The starting design is a nanobody that sits against the strands and neighbouring loops of its target, an aminoglycoside 6-adenylyltransferase from Weeksellaceae (possibly just one domain of it).

Target sequence: MTQLQMINKTKSIAQQDENVSAVFMYGSFTKSEGDKYSDIEFYIFLKNKENFSSEKWVNQIHPVALYFTNEYGSEVAIFENMVRGEYHF

Starting nanobody: QVQLQESGGGLVQPGGSLRLSCAASGRTLSNYRASWFRQAPGKEREFVAVAVFRRGRTFYADSVQGRFTVSRDDAKNTVYLQMNSLKPEDTAVYYCAIKIYDGRYSDLDYWGQGTQVTVSS

In silico complex, binder last:
Amino acid sequence: MTQLQMINKTKSIAQQDENVSAVFMYGSFTKSEGDKYSDIEFYIFLKNKENFSSEKWVNQIHPVALYFTNEYGSEVAIFENMVRGEYHF
Amino acid sequence: QVQLQESGGGLVQPGGSLRLSCAASGRTLSNYRASWFRQAPGKEREFVAVAVFRRGRTFYADSVQGRFTVSRDDAKNTVYLQMNSLKPEDTAVYYCAIKIYDGRYSDLDYWGQGTQVTVSS
Repeated sequence: MTQLQMINKTKSIAQQDENVSAVFMYGSFTKSEGDKYSDIEFYIFLKNKENFSSEKWVNQIHPVALYFTNEYGSEVAIFENMVRGEYHF
Repeated sequence: QVQLQESGGGLVQPGGSLRLSCAASGRTLSNYRASWFRQAPGKEREFVAVAVFRRGRTFYADSVQGRFTVSRDDAKNTVYLQMNSLKPEDTAVYYCAIKIYDGRYSDLDYWGQGTQVTVSS
């Protein structure tokens, strides 16, 4: 999965999810090149967080190899194809 | 234990302005984000605005972009929503929600009880 495919899949899954009120992306991404702008952050606002699992939600995009909270409290996904994204729910 | 109290709502004419406040108590907030949501009668609660203060990120719903601004006063432990050029469709109960980035949970939000904004000619 390319970084662009990850971005598009994240947006698509979020747009179809009735529990998602808004989605925003921050960061630069390349259209067709290798990567000069590697850090992509997603902000996904839910109507209800009861019994929500951010890791399960992110696994809908692509199989996750590593999912962890960094020193700033942000959740980071590294997908099995080594593409990564930062997810804020 | 954080408690949030919204204030500053009221009745205003179209084109007018209001500033909503969200005062936090219970602990000093340092690394957090603040969001505003609103709910009109008979509608689902919808996202309005967010500021992720440590990162300098702000996002707004398309319907309020350019009219609303989120800010804060750390000395007062208070978050603000400046609402300009108000329209009748902005009529709703406005809620603030705060997420603390303390390494514990990404899923924990604190919510206020809401403040009513009515925009009517």

Residues are numbered sequentially along each chain, without an antibody numbering scheme. All structures and outcomes here are computed, not measured, so real binding may differ.

The binder's framework and CDR2 cover the target's F24, Y43 and F45. Its CDR1 and CDR3 reach target Y72, H88 and F89, while salt bridges form to target E41, K47, K49 and E86. Each variant is made from the reference, the best design so far, and is compared with it.

## Variant 1: position 108

Q: What does L108A do in the binder's CDR3?

A: It is predicted to impair binding greatly, and no reliable pose emerges. L108 has no steady contact with the target, so contacts do not explain the loss. The leucine may support the loop's shape.

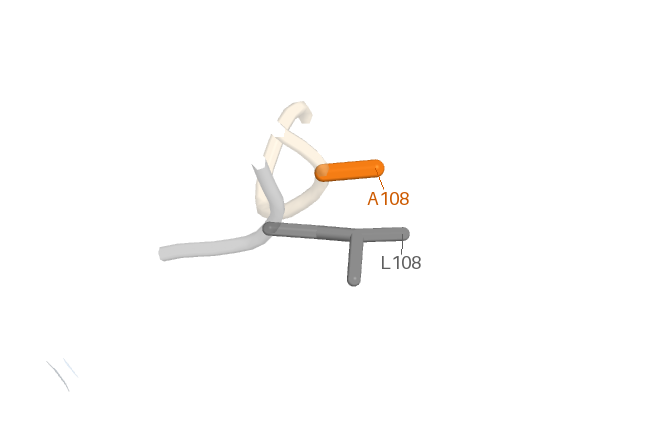
L108A, with the old side chain gray and the new one orange; target residues, blue in these close-ups, are too distant to be drawn here. The close-ups each come from a single predicted structure, whose polar contacts are dashed; some don't hold up in repeat predictions, and the text doesn't count them.

## Variant 2: positions 35 and 59

Q: How does S35W/F59P, in CDR1 and CDR2, fare?

A: It comes out behind in the prediction, with an uncertain pose. Binder S35 only grazes target F45, while F59 rests against target F24 and Y43. Tryptophan could crowd the first site, and proline removes an aromatic ring from the second. Either might be responsible.

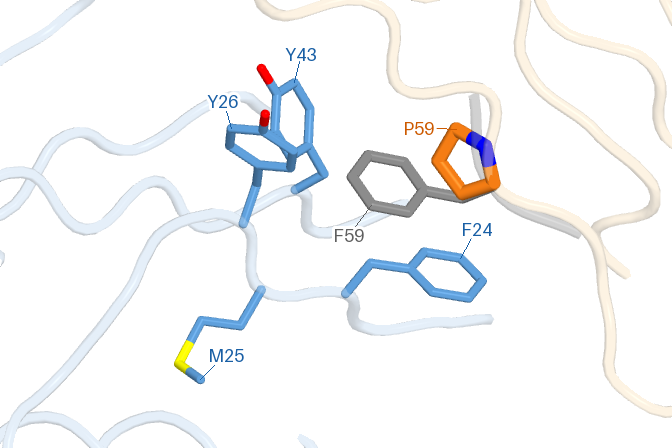
F59P laid onto the reference pose, near target F24, M25, Y26 and Y43.

## Variant 3: positions 35 and 52

Q: What about the polar substitutions S35N/V52T?

A: The variant is expected to be a weaker binder and cannot be placed reliably. In CDR2, V52 lies against target Y43. Threonine keeps its shape but brings a hydroxyl to a nonpolar contact, while asparagine adds bulk near target F45. Their effects cannot be separated.

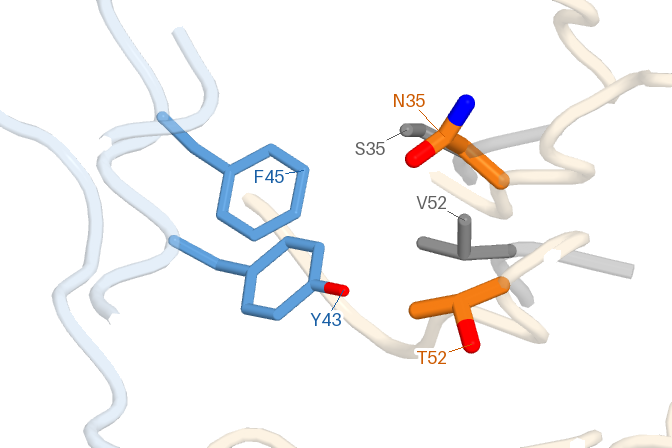
V52T and S35N, with target Y43 and F45.

## Variant 4: positions 33 and 107

Q: What follows when R33S/D107L removes two charges?

A: Predicted binding is much weaker, with no dependable pose. R33 in CDR1 and D107 in CDR3 sit near like charges, target K49 and E75 respectively. However, R33 also contacts target F45 and hydrogen-bonds to the backbone of target F89. Losing that reach may outweigh any relief, though the leucine could also contribute.

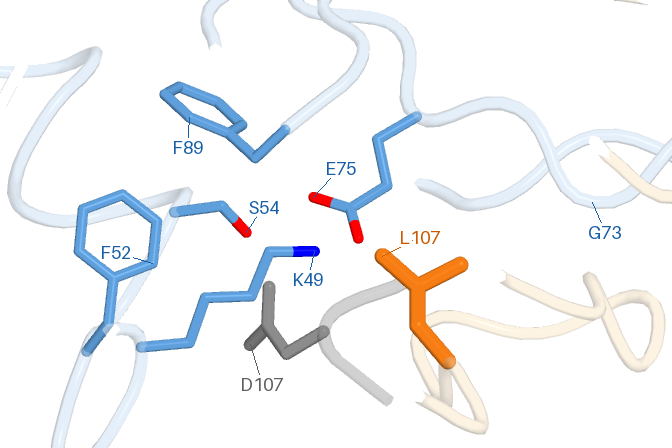
D107L laid onto the reference pose, with target K49, F52, S54, G73, E75 and F89.

## Variant 5: positions 54 and 59

Q: How does CDR2 respond to R54S/F59W?

A: The variant falls far behind in the prediction, and its placement is unclear. Serine may be too short to reach target Y72 as R54 does. Tryptophan may be too large for F59's place against target F24 and Y43.

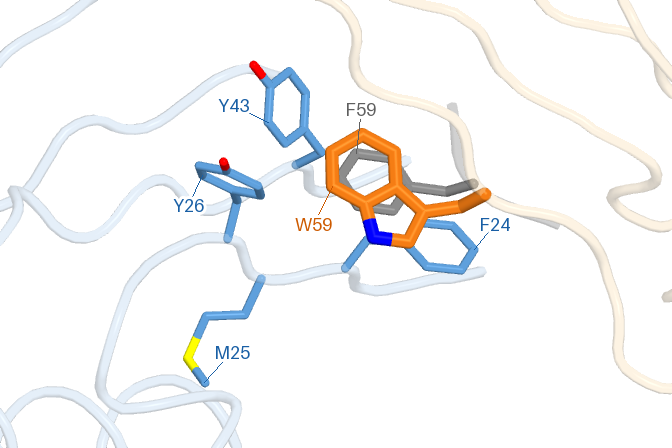
F59W, with target F24, M25, Y26 and Y43.

## Variant 6: positions 33 and 101

Q: What is the effect of R33E/Y101G?

A: It is expected to be a far weaker binder, without a settled pose. Glutamate could complement target K49, but cannot donate R33's hydrogen bond to target F89. In CDR3, glycine removes the ring that contacts target G73 and H88, along with a hydrogen bond to H88. Both losses could matter.

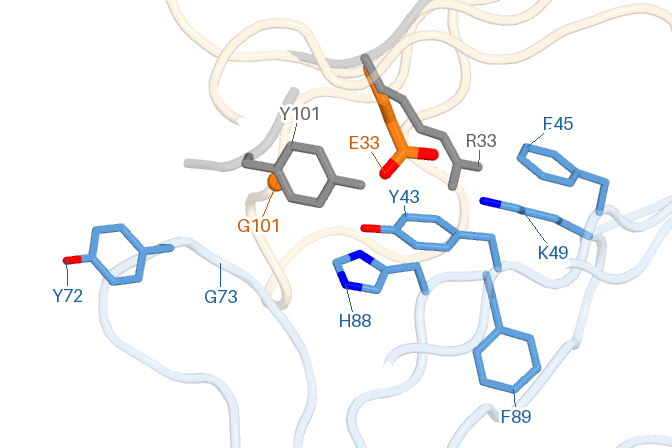
R33E and Y101G laid onto the reference pose, with target Y43, F45, K49, Y72, G73, H88 and F89.

## Variant 7: position 35

Q: What does S35Y do on its own?

A: It is predicted to impair binding severely, leaving the pose unresolved. Serine's light touch on target F45 might suggest room for a ring, but the space is probably too tight.

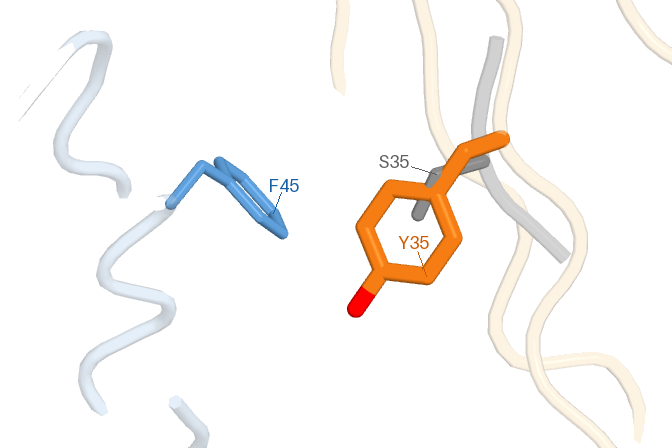
S35Y beside target F45.

## Variant 8: position 50

Q: How does V50E in CDR2 compare?

A: It is predicted to bind far more weakly and has no trustworthy pose. V50 makes a hydrophobic contact with target F45. Burying a carboxylate against that ring would likely cost favorable interactions with water and return little.

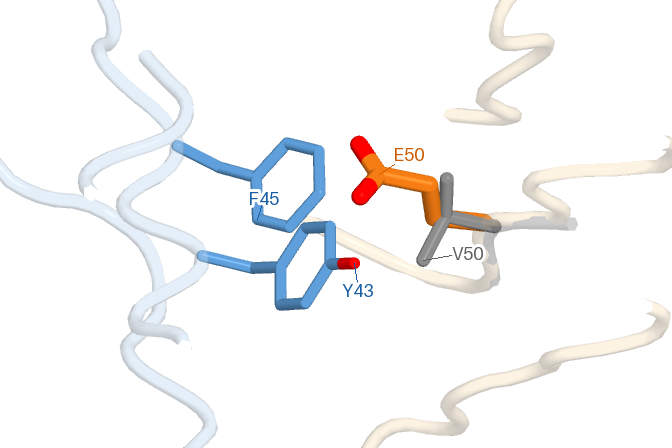
V50E laid onto the reference pose, with target Y43 and F45.

## Variant 9: position 54

Q: What happens with R54L alone?

A: It comes out far behind in the prediction, with its position on the target in doubt. Leucine could in principle contact target Y72, as R54 does. Arginine's length or charge may matter, but this one contact does not readily explain so large a loss.

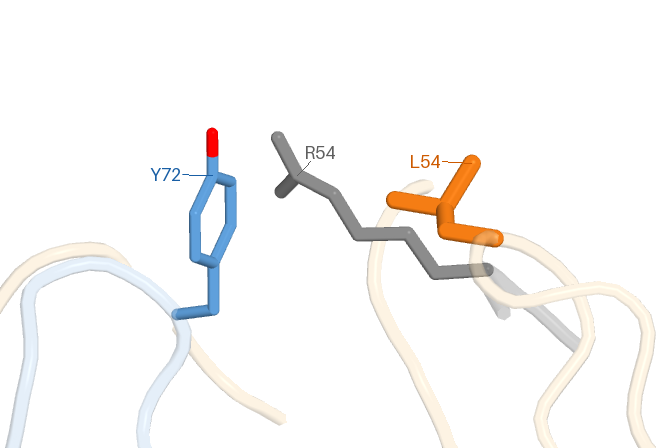
R54L beside target Y72.

## Variant 10: position 107

Q: What does D107S change?

A: It is predicted to improve binding and becomes the reference. Binder D107 sits close to target E75, whereas the neutral serine just brushes target G73. With so little new contact, the gain probably comes from removing repulsion between the acids.

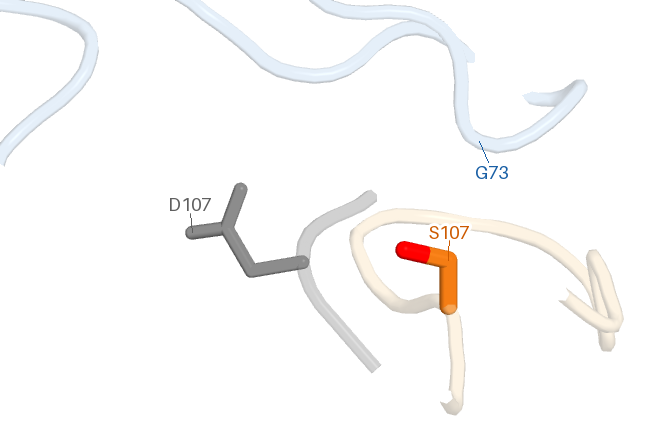
D107S near target G73, with the old binder laid onto the new pose.

## Variant 11: position 35

Q: How does the hydrophobic mutation S35L fare?

A: It is expected to be a much weaker binder, and no clear pose is found. Leucine would seem to suit target F45 chemically. Yet every replacement tried for S35 is larger and appears in a variant that falls behind, which suggests a size limit.

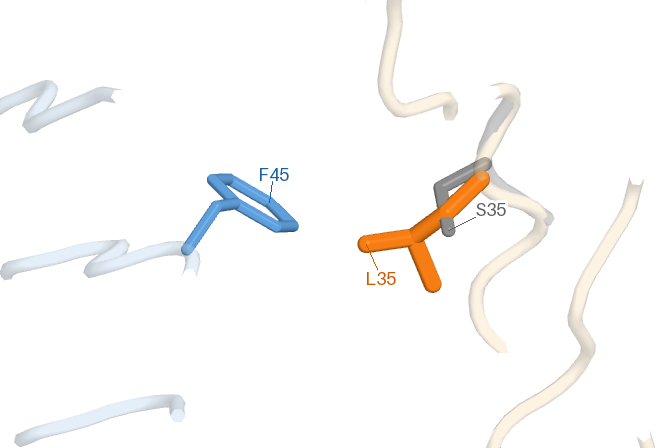
S35L laid onto the reference pose, beside target F45.

## Variant 12: positions 55 and 109

Q: What comes of R55K/D109E, which keeps both charges?

A: The variant is predicted to bind more tightly, and both mutations are carried forward. In CDR2, R55 forms salt bridges with target E41 and E86, while K55 keeps only the one to E41. In CDR3, E109 retains the bridge to target K49. The geometry may be more comfortable, but the contacts do not explain the gain or show which mutation supplies it.

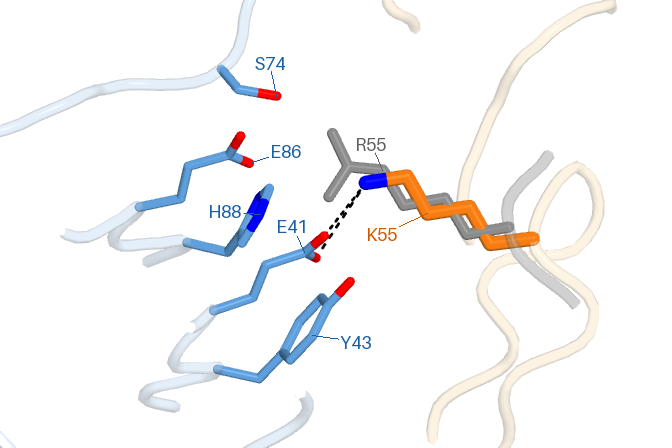
R55K, with target E41, Y43, S74, E86 and H88.

## Variant 13: positions 59 and 105

Q: What does F59H/Y105N do to the interface?

A: It is predicted to impair binding greatly. H59 keeps target F24 but loses Y43. In the reference, Y105 of CDR3 lies against target N70 and E71, but asparagine reaches only N70. Binder R33 gains contact with target Y43, and binder T58 a backbone hydrogen bond to target Y26, but these apparently cannot offset the reduced aromatic coverage.

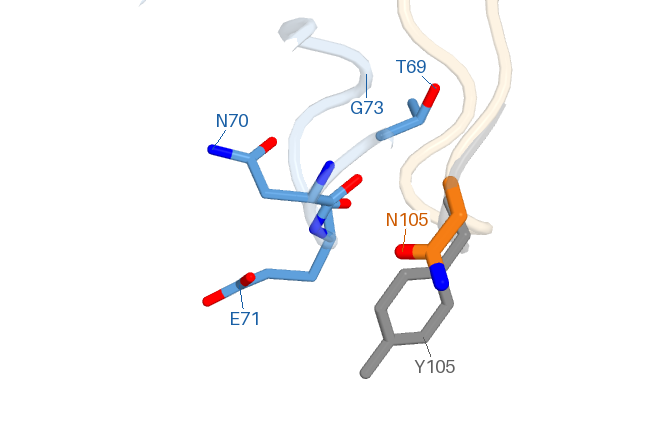
Y105N, with target T69, N70, E71 and G73.

## Variant 14: position 57

Q: How does R57L in CDR2 turn out?

A: It comes out ahead in the prediction and is the new reference. Leucine keeps the contact with target Y26, while giving up arginine's salt bridge to target E41 and hydrogen bond to Y43. A compact nonpolar group may suit the Y26 ring better, especially as binder K55 already pairs with E41.

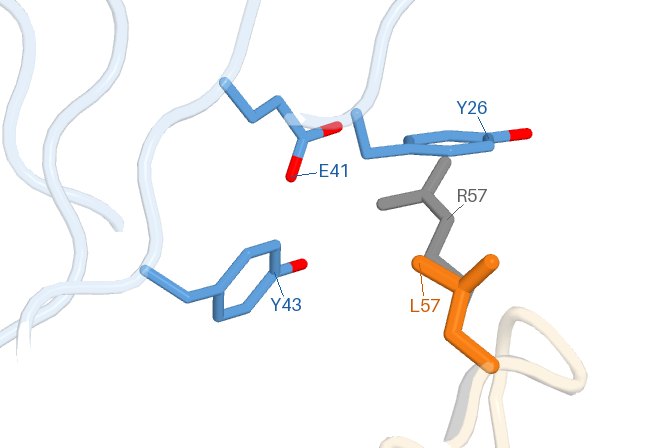
R57L, with target Y26, E41 and Y43.

## Variant 15: position 57

Q: What happens when L57K puts a positive charge here?

A: The variant is predicted to bind more weakly. K57 touches target Y26 but forms no salt bridge. Binder K55 gains close contacts with target Y26 and E41, while binder F59 loses target Y43. This fits a preference for an uncharged side chain at 57.

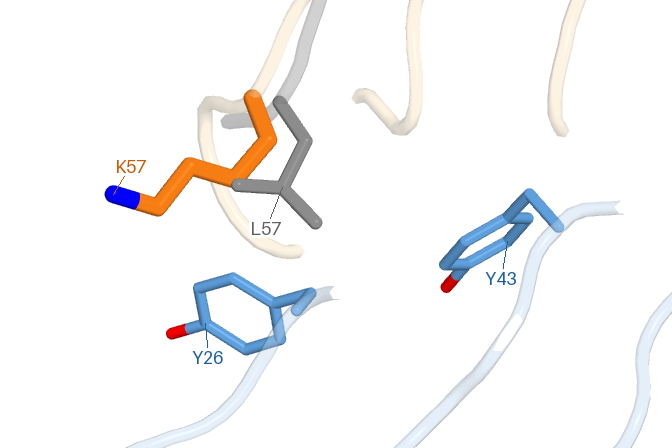
L57K, with target Y26 and Y43.

## Variant 16: positions 105 and 109

Q: Where does Y105S/E109Y stand?

A: It comes out about level in the prediction, so the reference stays. S105 loses target N70 and E71 and only skims T69. Y109 leans against target K49 in place of the salt bridge. Meanwhile, binder R33 and K99 no longer sit close to K49's like charge, R54 contacts target Y72, and K55 bridges to target E86. Gains and losses may cancel.

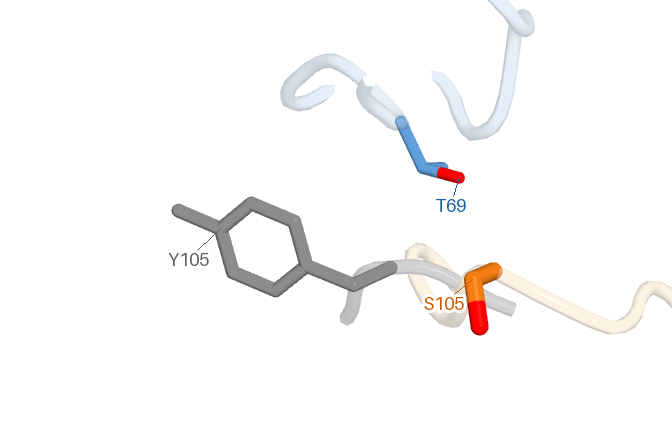
Y105S near target T69, with the old binder laid onto the new pose.

## Variant 17: positions 57 and 107

Q: What results from L57D/S107G?

A: It is expected to be a weaker binder. D57 keeps contact with target Y26 and adds a hydrogen bond to it, while G107 grazes target G73 as serine does. Elsewhere, binder Y101 loses target G73, and binder Y105 loses target N70 and E71. Glycine may loosen CDR3, or the charge at 57 may be costly.

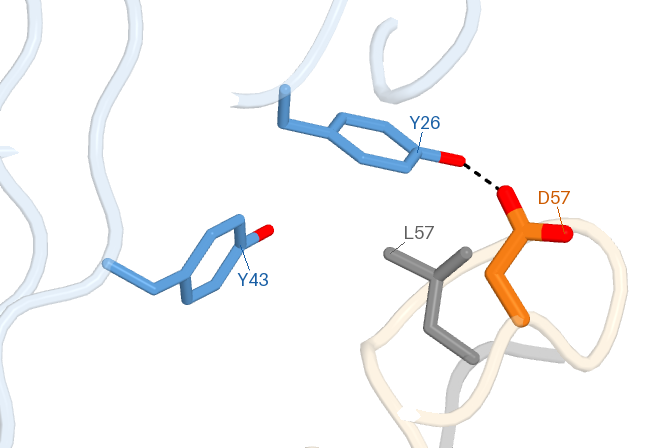
L57D, with target Y26 and Y43.

## Variant 18: position 99

Q: What does the charge reversal K99E do in CDR3?

A: It is predicted to impair binding, and the reference stands. Although K99 lies near the like charge of target K49, it hydrogen-bonds to the backbone of target F89. Glutamate cannot donate that bond and only brushes F89, and binder R33 loses its contact with target F45. The bond seems worth more than the repulsion costs.

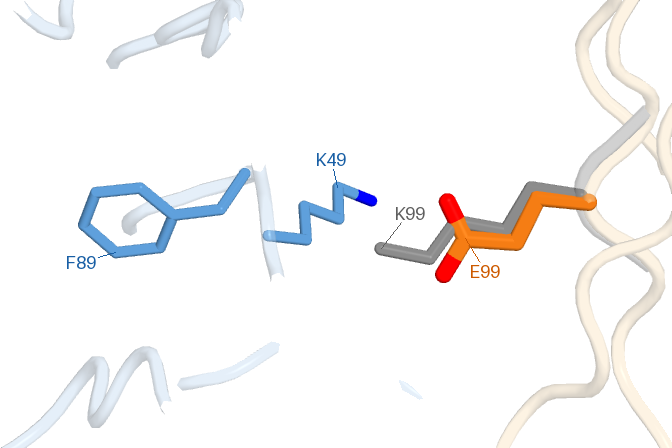
K99E, with target K49 and F89.

## The resulting design

The best design overall is variant 14, carrying R55K/R57L/D107S/D109E. It is predicted to bind far more tightly than the start, and its interface is modelled with confidence.

Final sequence: QVQLQESGGGLVQPGGSLRLSCAASGRTLSNYRASWFRQAPGKEREFVAVAVFRKGLTFYADSVQGRFTVSRDDAKNTVYLQMNSLKPEDTAVYYCAIKIYDGRYSSLEYWGQGTQVTVSS

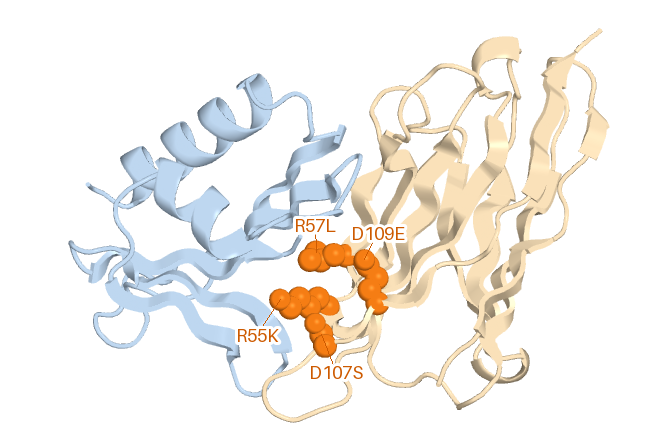
The whole final complex, with the target pale blue, the binder pale orange and the side chains that differ from the start as orange spheres.

## What this target wants

The predictions favor hydrophobic cover for the target's F24, Y26, Y43 and F45. Binder F37, F47, V50, V52, L57 and F59 supply it, although F37 and F47 are never varied. Beside this patch, position 35 appears to need a small residue such as serine.

Around the patch, they favor hydrogen-bond donors at binder 33 and 99 for the target's F89 backbone, and a neutral serine at 107 in place of an acid near target E75. The best design also pairs binder K55, E44 and E109 with target E41, K47 and K49 respectively, and keeps Y101 against target G73. Positions 105 and 109 can change together without a predicted loss.

The modelling argues against bulk at 35, charge at 50 or 57, and reversing the charge at 99. It also favors keeping R54 and L108, whose value their contacts do not fully explain.